Target, an intracellular protease from Mycoplasmatota (possibly a single domain of it): MFRIAVIVANKSEDIEVITPVDIWRRAGFFVRIISVEKKKNLILNRGTRIVCDDVIINENLSKYNGIYLPGGEGYKNFNDVDAPKLISFLKHNAKNKKITYMAACAATQVYGCLEMLEGVKATCYPGCEASFKKSYVNKPVVADKNFITANGPSAMIEFALTVVKKCLNEKIAKEIAVHMLYKGKF

Starting design, a 70-residue minibinder: MSPEEKAEAERILSEQIAIYYAYLRGKATDEEIKEAARKARELGDEILADALEDLLDVSEEELEEFRRKT

Predicted complex (target, then binder):
Amino acid sequence: MFRIAVIVANKSEDIEVITPVDIWRRAGFFVRIISVEKKKNLILNRGTRIVCDDVIINENLSKYNGIYLPGGEGYKNFNDVDAPKLISFLKHNAKNKKITYMAACAATQVYGCLEMLEGVKATCYPGCEASFKKSYVNKPVVADKNFITANGPSAMIEFALTVVKKCLNEKIAKEIAVHMLYKGKF
Amino acid sequence: MSPEEKAEAERILSEQIAIYYAYLRGKATDEEIKEAARKARELGDEILADALEDLLDVSEEELEEFRRKT
Repeated sequence: MFRIAVIVANKSEDIEVITPVDIWRRAGFFVRIISVEKKKNLILNRGTRIVCDDVIINENLSKYNGIYLPGGEGYKNFNDVDAPKLISFLKHNAKNKKITYMAACAATQVYGCLEMLEGVKATCYPGCEASFKKSYVNKPVVADKNFITANGPSAMIEFALTVVKKCLNEKIAKEIAVHMLYKGKF
Repeated sequence: MSPEEKAEAERILSEQIAIYYAYLRGKATDEEIKEAARKARELGDEILADALEDLLDVSEEELEEFRRKT
């Protein structure tokens, strides 16, 4: 079972939240949209209103083997003050290779700032790579070890299908791509 | 691997993927999933085999939630 916690805040990037959730559910992944706010009703970066499946204070993050951090202005809430349970979990599980760590856009900086990217190649939104040191790769999607990262909203289909390929099965990922009329690489 | 061997492996793989989705939809048994995992592992697809085996630990409540969202 691949259980994915999609961590969301107000002003999270709309495409980066919705697109992976859509594709990962097509793959049979058990995806929960988890708010770091005090409530499940959120307004995304471009005004999309969503109802998350849960709030993080009620969740046991240890039951997930995939953690995904979307970007947008909402990534700024992924810190010790606004999301202490998330940051504590990441610190305690930083070296757990059984967890797949995923992030998009500016949110990949969370892993960089926690020094989780040592010996790992990753990507982010242009200009967000300061905390990556030698880890930065300028590509739309980078999969290396237990990290899969994407540089922005236009990479979300490739990114989500890469996760299906790496974490489940390439044939399933290809069949999803066909059903979505997606003709790009992954 | 010969073209014939590749085609047979692809056919077997497609059958196990069909069982994976059937189980998610409540249309396959625990025994069918166990056999599907064994066949996927024989093909060398350890990730798919593990995914099939892991379905046995999914509660009925989780499966019902999955179905409501798909």

All structures and changes in binding described here are computed predictions, not measurements.

## Round 1: E10I

All told, the E10I variant is predicted to bind far more weakly than the starting design, which remains the reference, the best design so far. Binder Glu10, in helix 1, forms a salt bridge with target Lys171. Isoleucine cannot pair with that charge, which may explain why the variant has no reliably modelled binding position.

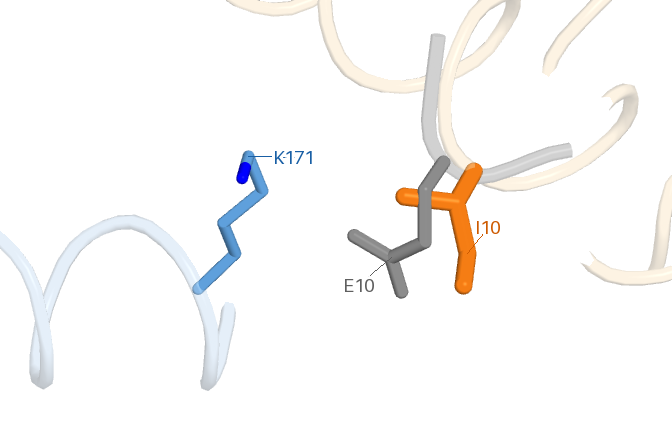
E10I beside target Lys171, with the old side chain in gray, the new one in orange and target residues in blue. In every panel, a dashed line is a polar contact in that particular model; only those that persist from model to model count as bonds in the text.

## Round 2: D54I+E62M+F66T+K69V

The D54I+E62M+F66T+K69V variant should bind much less tightly than the reference and is dropped. Binder Asp54, in helix 3, hydrogen-bonds to the backbone of target Met1. In helix 4, Glu62 and Lys69 form salt bridges with target Arg3 and Asp53, respectively, while Phe66 rests against target Gly28 and Phe30. The substitutions remove these charges and the ring together, and no dependable complex emerges, so their separate costs are unknown.

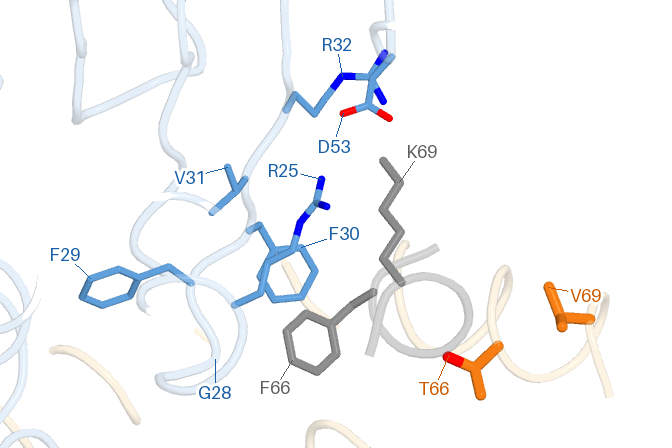
K69V and F66T overlaid on the reference pose, near target Arg25, Gly28, Phe30, Arg32 and Asp53.

## Round 3: T70V

Under T70V, predicted binding is far worse, and Thr70 stays. This last residue of the binder leans on target Arg25, whereas the similarly sized valine makes no lasting contact. The missing hydroxyl may matter, but the contacts do not account for so large a drop.

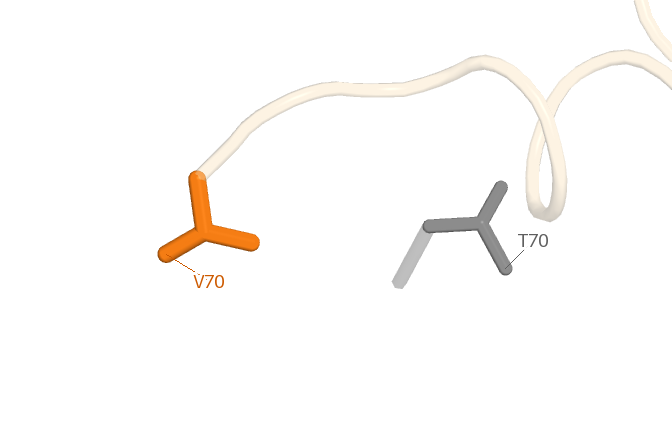
T70V with the reference binder overlaid on the variant's pose and no target residue near enough to draw.

## Round 4: F66H

The predicted consequence of F66H is a gain in binding, and the variant becomes the reference. Binder His66 lies against target Gly28 and Phe30 just as phenylalanine does. The new contacts are in helix 1, where Glu10 adds packing against target Lys171, and Tyr21 against target Ala27 and Ile172. A smaller, more polar ring may let the whole binder settle better, though the local contacts show no cause.

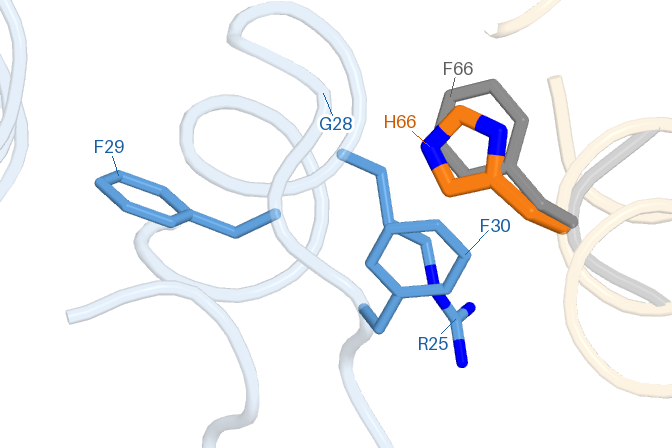
F66H beside target Arg25, Gly28, Phe29 and Phe30.

## Round 5: T70R

Applied to this binder, T70R is predicted to be detrimental to binding and is not kept. Arginine gives up the threonine's contact with target Arg25, although binder Asp54 gains contact with target Met1. Like charges may repel here, but neutral valine also lost this contact, so charge is at most part of the explanation.

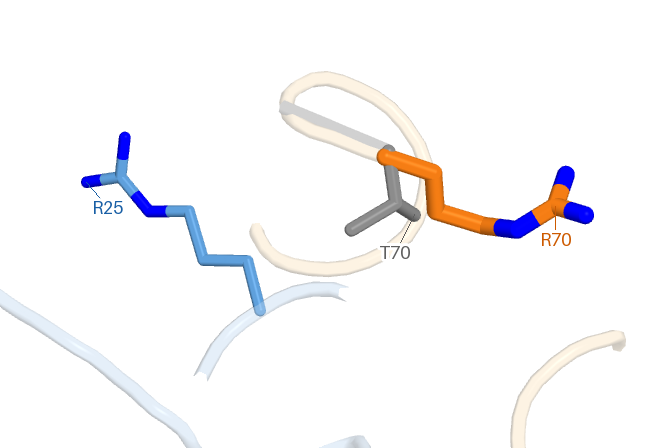
T70R near target Arg25.

## Round 6: E10Y+I47T+L48M+K69S

With E10Y+I47T+L48M+K69S, the target is expected to find the binder a far looser partner, so the reference stands. Binder Tyr10 and Ser69 still touch target Lys171 and Arg25, respectively, but the salt bridges to target Lys171 and Asp53 are gone. In helix 3, Thr47 keeps the isoleucine's contacts with target Cys167 and Leu168, and Met48 reaches target Ile172 as well as Asn169. Lost charge pairing is a plausible cause, though no substitution is isolated.

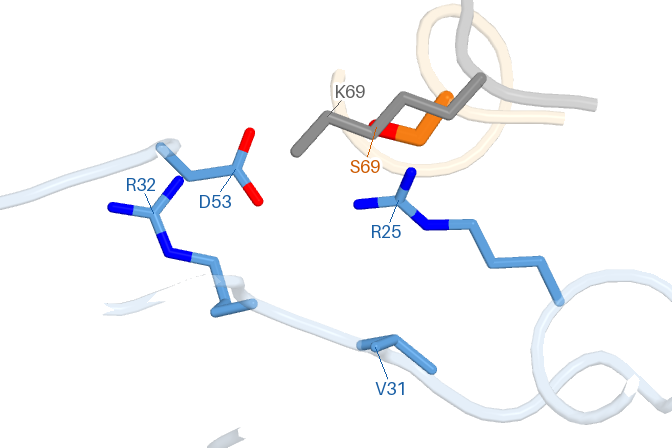
K69S among target Arg25, Val31, Arg32 and Asp53.

## Round 7: A51N

Overall, the A51N variant is predicted to bind about the same as the reference and is not adopted. Binder Ala51, in helix 3, only grazes target Leu168. Asn51 sits against that leucine, hydrogen-bonds to the backbone of target Cys167 and makes a main-chain hydrogen bond with target Met1. Meanwhile, binder Tyr21 loses touch with target Ile172. That loss, or the cost of stripping water from the amide, may offset the new bonds.

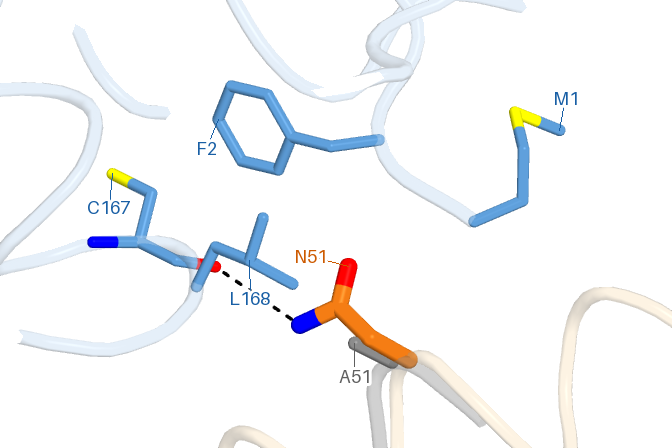
A51N beside target Met1, Phe2, Cys167 and Leu168.

## Round 8: S14D+Y20R+Y21F+L63F

The S14D+Y20R+Y21F+L63F variant should bind much less tightly than the reference and is set aside. Its placement is too uncertain to assign contacts. In the reference, binder Ser14 brushes target Lys171, Tyr21 hydrogen-bonds to the backbone of target Arg26, and Leu63 meets target Phe30. Binder Tyr20 bonds to the backbone of target Ala27 while covering Gly28, Leu168 and Ile172. Arginine seems poorly suited to that nonpolar patch, but any of the substitutions could contribute.

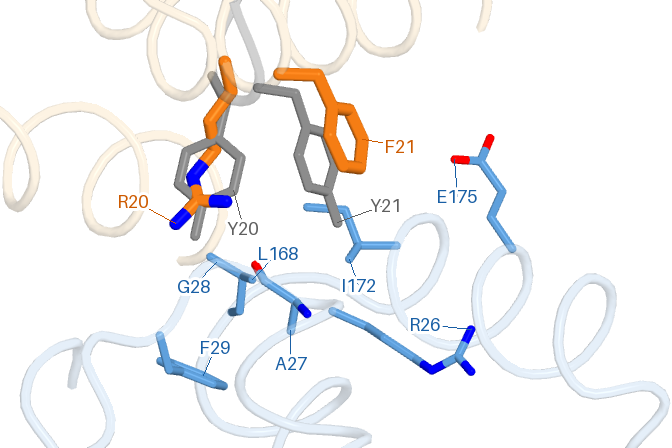
Y20R and Y21F overlaid on the reference pose, near target Arg26, Ala27, Leu168 and Ile172.

## Round 9: Y21K+T29S+L63M+H66W

Under Y21K+T29S+L63M+H66W, modelled binding is far worse, and the reference is unchanged. Binder Lys21 trades the tyrosine's contacts with target Arg26, Ala27 and Ile172 for a salt bridge to target Glu175. Binder Met63 and Trp66 both leave target Phe30 and touch Met1, with Trp66 also bonding to the target backbone at Arg25 and Phe29. Binder loop position 29 stays out of contact. Binder Glu10 and Leu13 also release target Lys171, suggesting that the new polar contacts come at the expense of a good overall fit.

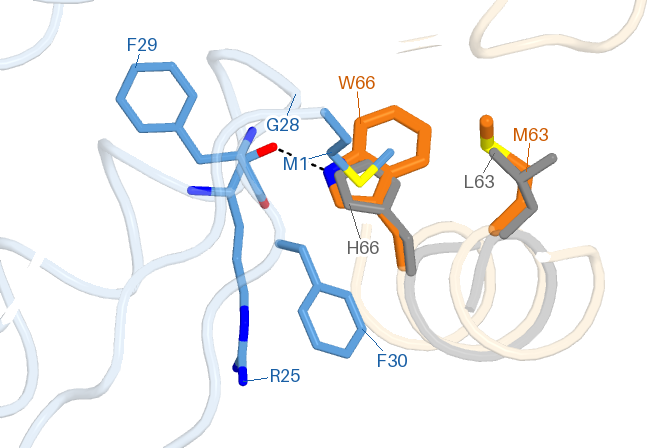
H66W and L63M near target Met1, Arg25, Gly28, Phe29 and Phe30.

## Round 10: Y21F+A51N+L52M+L63F

For Y21F+A51N+L52M+L63F, the computed result is a gain in binding, and all four substitutions join His66 in the new reference. Binder Phe21 loses the hydrogen bond to target Arg26 but still covers target Ala27 and Ile172, so the hydroxyl appears dispensable. Binder Asn51 bonds to the backbone of target Met1 and Cys167, Asp54 gains contact with Met1, and Phe63 takes over the leucine's contact with target Phe30. Binder position 52 has no persistent target contact before or after.

No single substitution can take the credit. A51N alone made no predicted difference, and Y21F and L63F were both present in round 8, which points to S14D or Y20R as the likelier problem there.

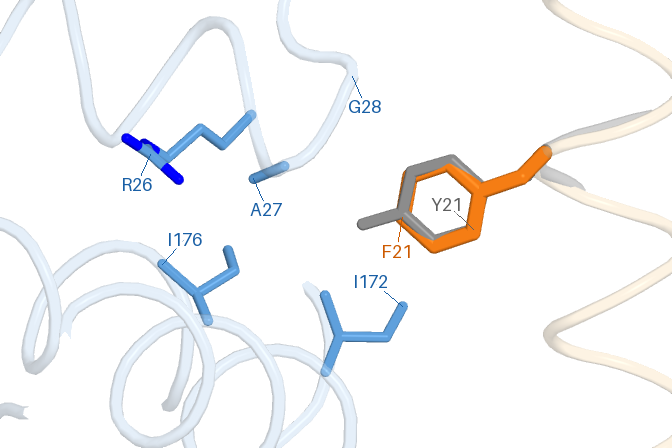
Y21F beside target Arg26, Ala27, Gly28, Ile172 and Ile176.

## Round 11: L13I+Y20N+I47A+L55G

In this binder, L13I+Y20N+I47A+L55G is predicted to be severely detrimental to binding and is discarded. In the reference, binder Leu13 touches target Lys171, Tyr20 covers target Leu168 and Ile172, Ile47 meets target Cys167 and Leu168, and Leu55 meets target Met1 and Phe30. The variant finds no convincing place on the target. Shrinking positions 20, 47 and 55 probably hollows out the nonpolar interface, and glycine may also loosen helix 3.

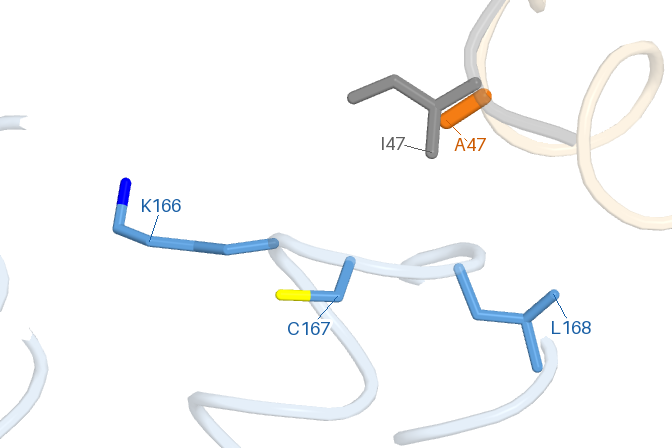
I47A overlaid on the reference pose, near target Lys166, Cys167 and Leu168.

## Round 12: K27E

If K27E is introduced, the target is expected to find the binder an essentially unchanged partner, and Lys27 is retained. Neither side chain at this binder loop position holds a contact with the target, which probably explains why the charge reversal is tolerated.

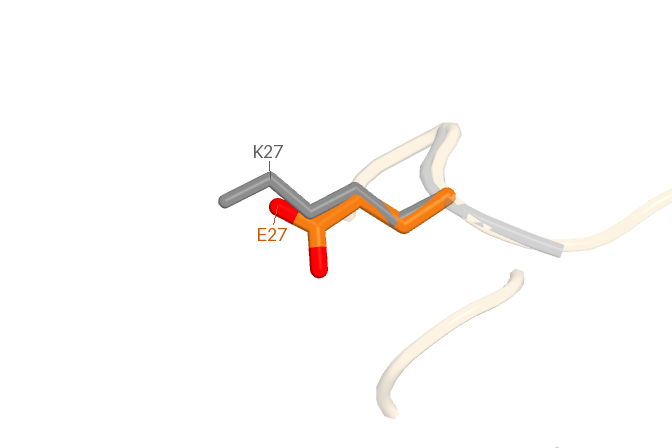
K27E, with no target residue near enough to draw.

## Round 13: L48F

On balance, the L48F variant is predicted to bind about as well as the reference and is not carried forward. Binder Leu48 touches target Asn169, and phenylalanine extends that contact to target Leu168 and Ile172. Nearby, binder Asn51 loses a hydrogen bond to the backbone of target Met1. There seems to be room for the ring, but the extra packing brings no net benefit.

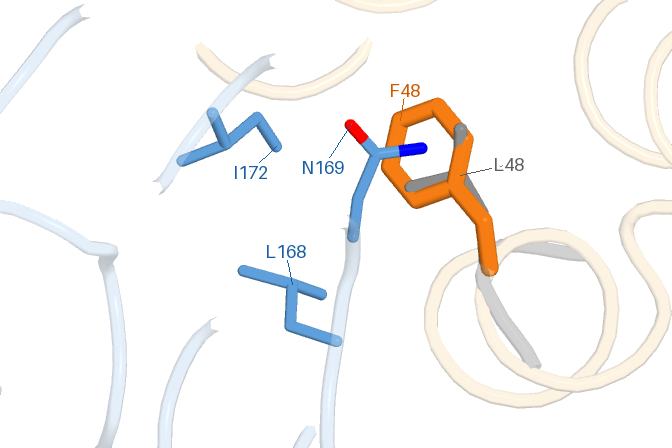
L48F beside target Leu168, Asn169 and Ile172.

## Round 14: L24S

The L24S variant should bind less tightly than the reference, so Leu24 stays. In helix 1 of the binder, this leucine rests on target Gly28 and Phe30, while serine holds no contact. Binder Leu55 also loses target Phe30, and Asn51 loses a hydrogen bond to target Met1. The leucine probably supports a nonpolar cluster around Phe30 that a short, polar side chain cannot maintain.

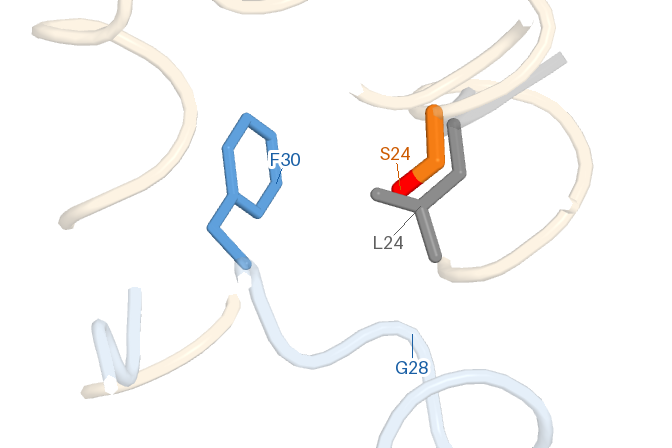
L24S near target Gly28 and Phe30.

## Round 15: F21K+N51R+H66W+T70V

Under F21K+N51R+H66W+T70V, predicted binding is much worse, and the reference holds. Binder Lys21 again exchanges packing against target Ala27 and Ile172 for a salt bridge to target Glu175, and Trp66 again leaves target Phe30 for Met1. Binder Arg51 keeps a bond to the backbone of target Cys167 and reaches Phe2, but gives up the bonds to Met1. Binder Val70 does touch target Arg25 this time. The similarity to round 9 casts suspicion on Lys21 and Trp66 without separating their effects.

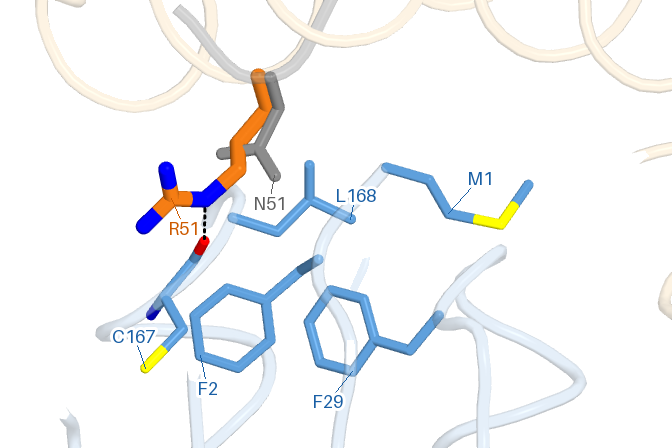
N51R among target Met1, Phe2, Phe29, Cys167 and Leu168.

## Round 16: I17L+I47L+N51K+E62L

The modelled effect of I17L+I47L+N51K+E62L is a large loss of binding, and the variant is dropped. The binder moves to a different site. Its Leu17 meets target Tyr75, Gln109 and Cys113, where Ile17 lay against Lys171 and Ile172. Binder Leu47 and Lys51 touch target Lys76, Lys51 also pairs with target Asp82, and Leu62 cannot replace the salt bridge to target Arg3. These contacts more likely reflect a weakened hold on the original site than a useful alternative.

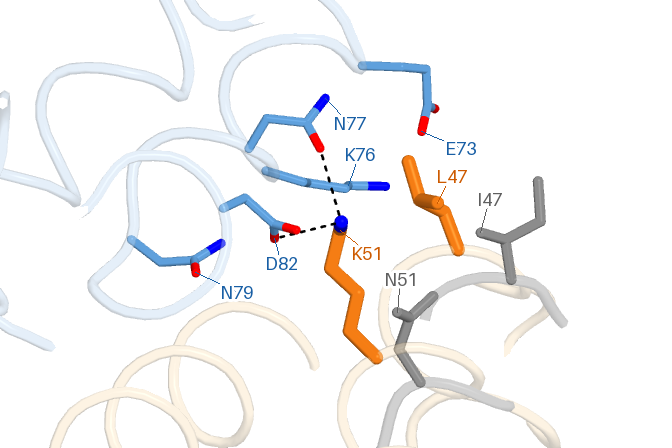
N51K and I47L near target Lys76, Asn77 and Asp82, with the reference binder overlaid on the variant's pose.

## Round 17: E10H+F21M+L55F+E62D

Applied to the reference, E10H+F21M+L55F+E62D is predicted to be highly detrimental to binding and is not kept. No trustworthy complex is obtained, so the causes are inferred. Binder His10 is mostly uncharged and Asp62 is shorter than glutamate, which may compromise the salt bridges to target Lys171 and Arg3. Binder Met21 removes the ring over target Ala27 and Ile172, while Phe55 could crowd target Met1 and Phe30.

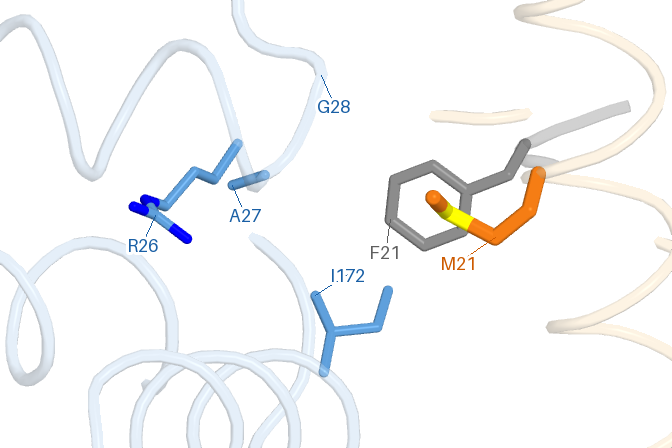
F21M overlaid on the reference pose, near target Arg26, Ala27, Gly28 and Ile172.

## Final design

The best design is the round 10 variant, which carries Y21F+A51N+L52M+L63F+F66H. It is predicted to bind far better than the starting design, and its interface is modelled with confidence.

Final sequence: MSPEEKAEAERILSEQIAIYFAYLRGKATDEEIKEAARKARELGDEILADNMEDLLDVSEEEFEEHRRKT

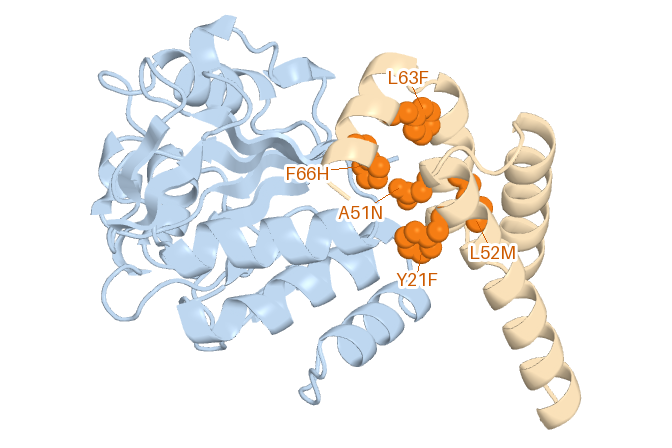
The final complex, with the target in pale blue, the binder in pale orange and the side chains that differ from the start as orange spheres.

## What the target wants from a binder

The predictions favor nonpolar coverage of two patches. Binder Ile17, Tyr20, Phe21, Ile47 and Leu48 cover the surface formed by target Ala27 and Cys167 through Ile172, with aromatic rings at 20 and 21 and room for one at 48. Binder Leu24, Leu55, Val58 and Phe63 surround target Phe30, where histidine is preferred to phenylalanine at binder position 66.

Around these patches, the favored design keeps binder Glu10, Glu62, Glu65 and Lys69 paired with target Lys171, Arg3, Arg32 and Asp53, respectively. Binder Asn51 and Asp54 bond to the target backbone at Met1, and Thr70 rests on target Arg25. Single substitutions support glutamate at 10, leucine at 24, histidine at 66 and threonine at 70. The other preferences rest on combined changes or on contacts alone.

The predictions argue against removing the charge at binder position 10, shrinking the nonpolar side chains, or replacing Thr70 with valine or arginine. More tentatively, they disfavor positive charges at 20, 21 and 51 and tryptophan at 66. An added hydrogen bond or salt bridge is not expected to help if it costs the existing packing.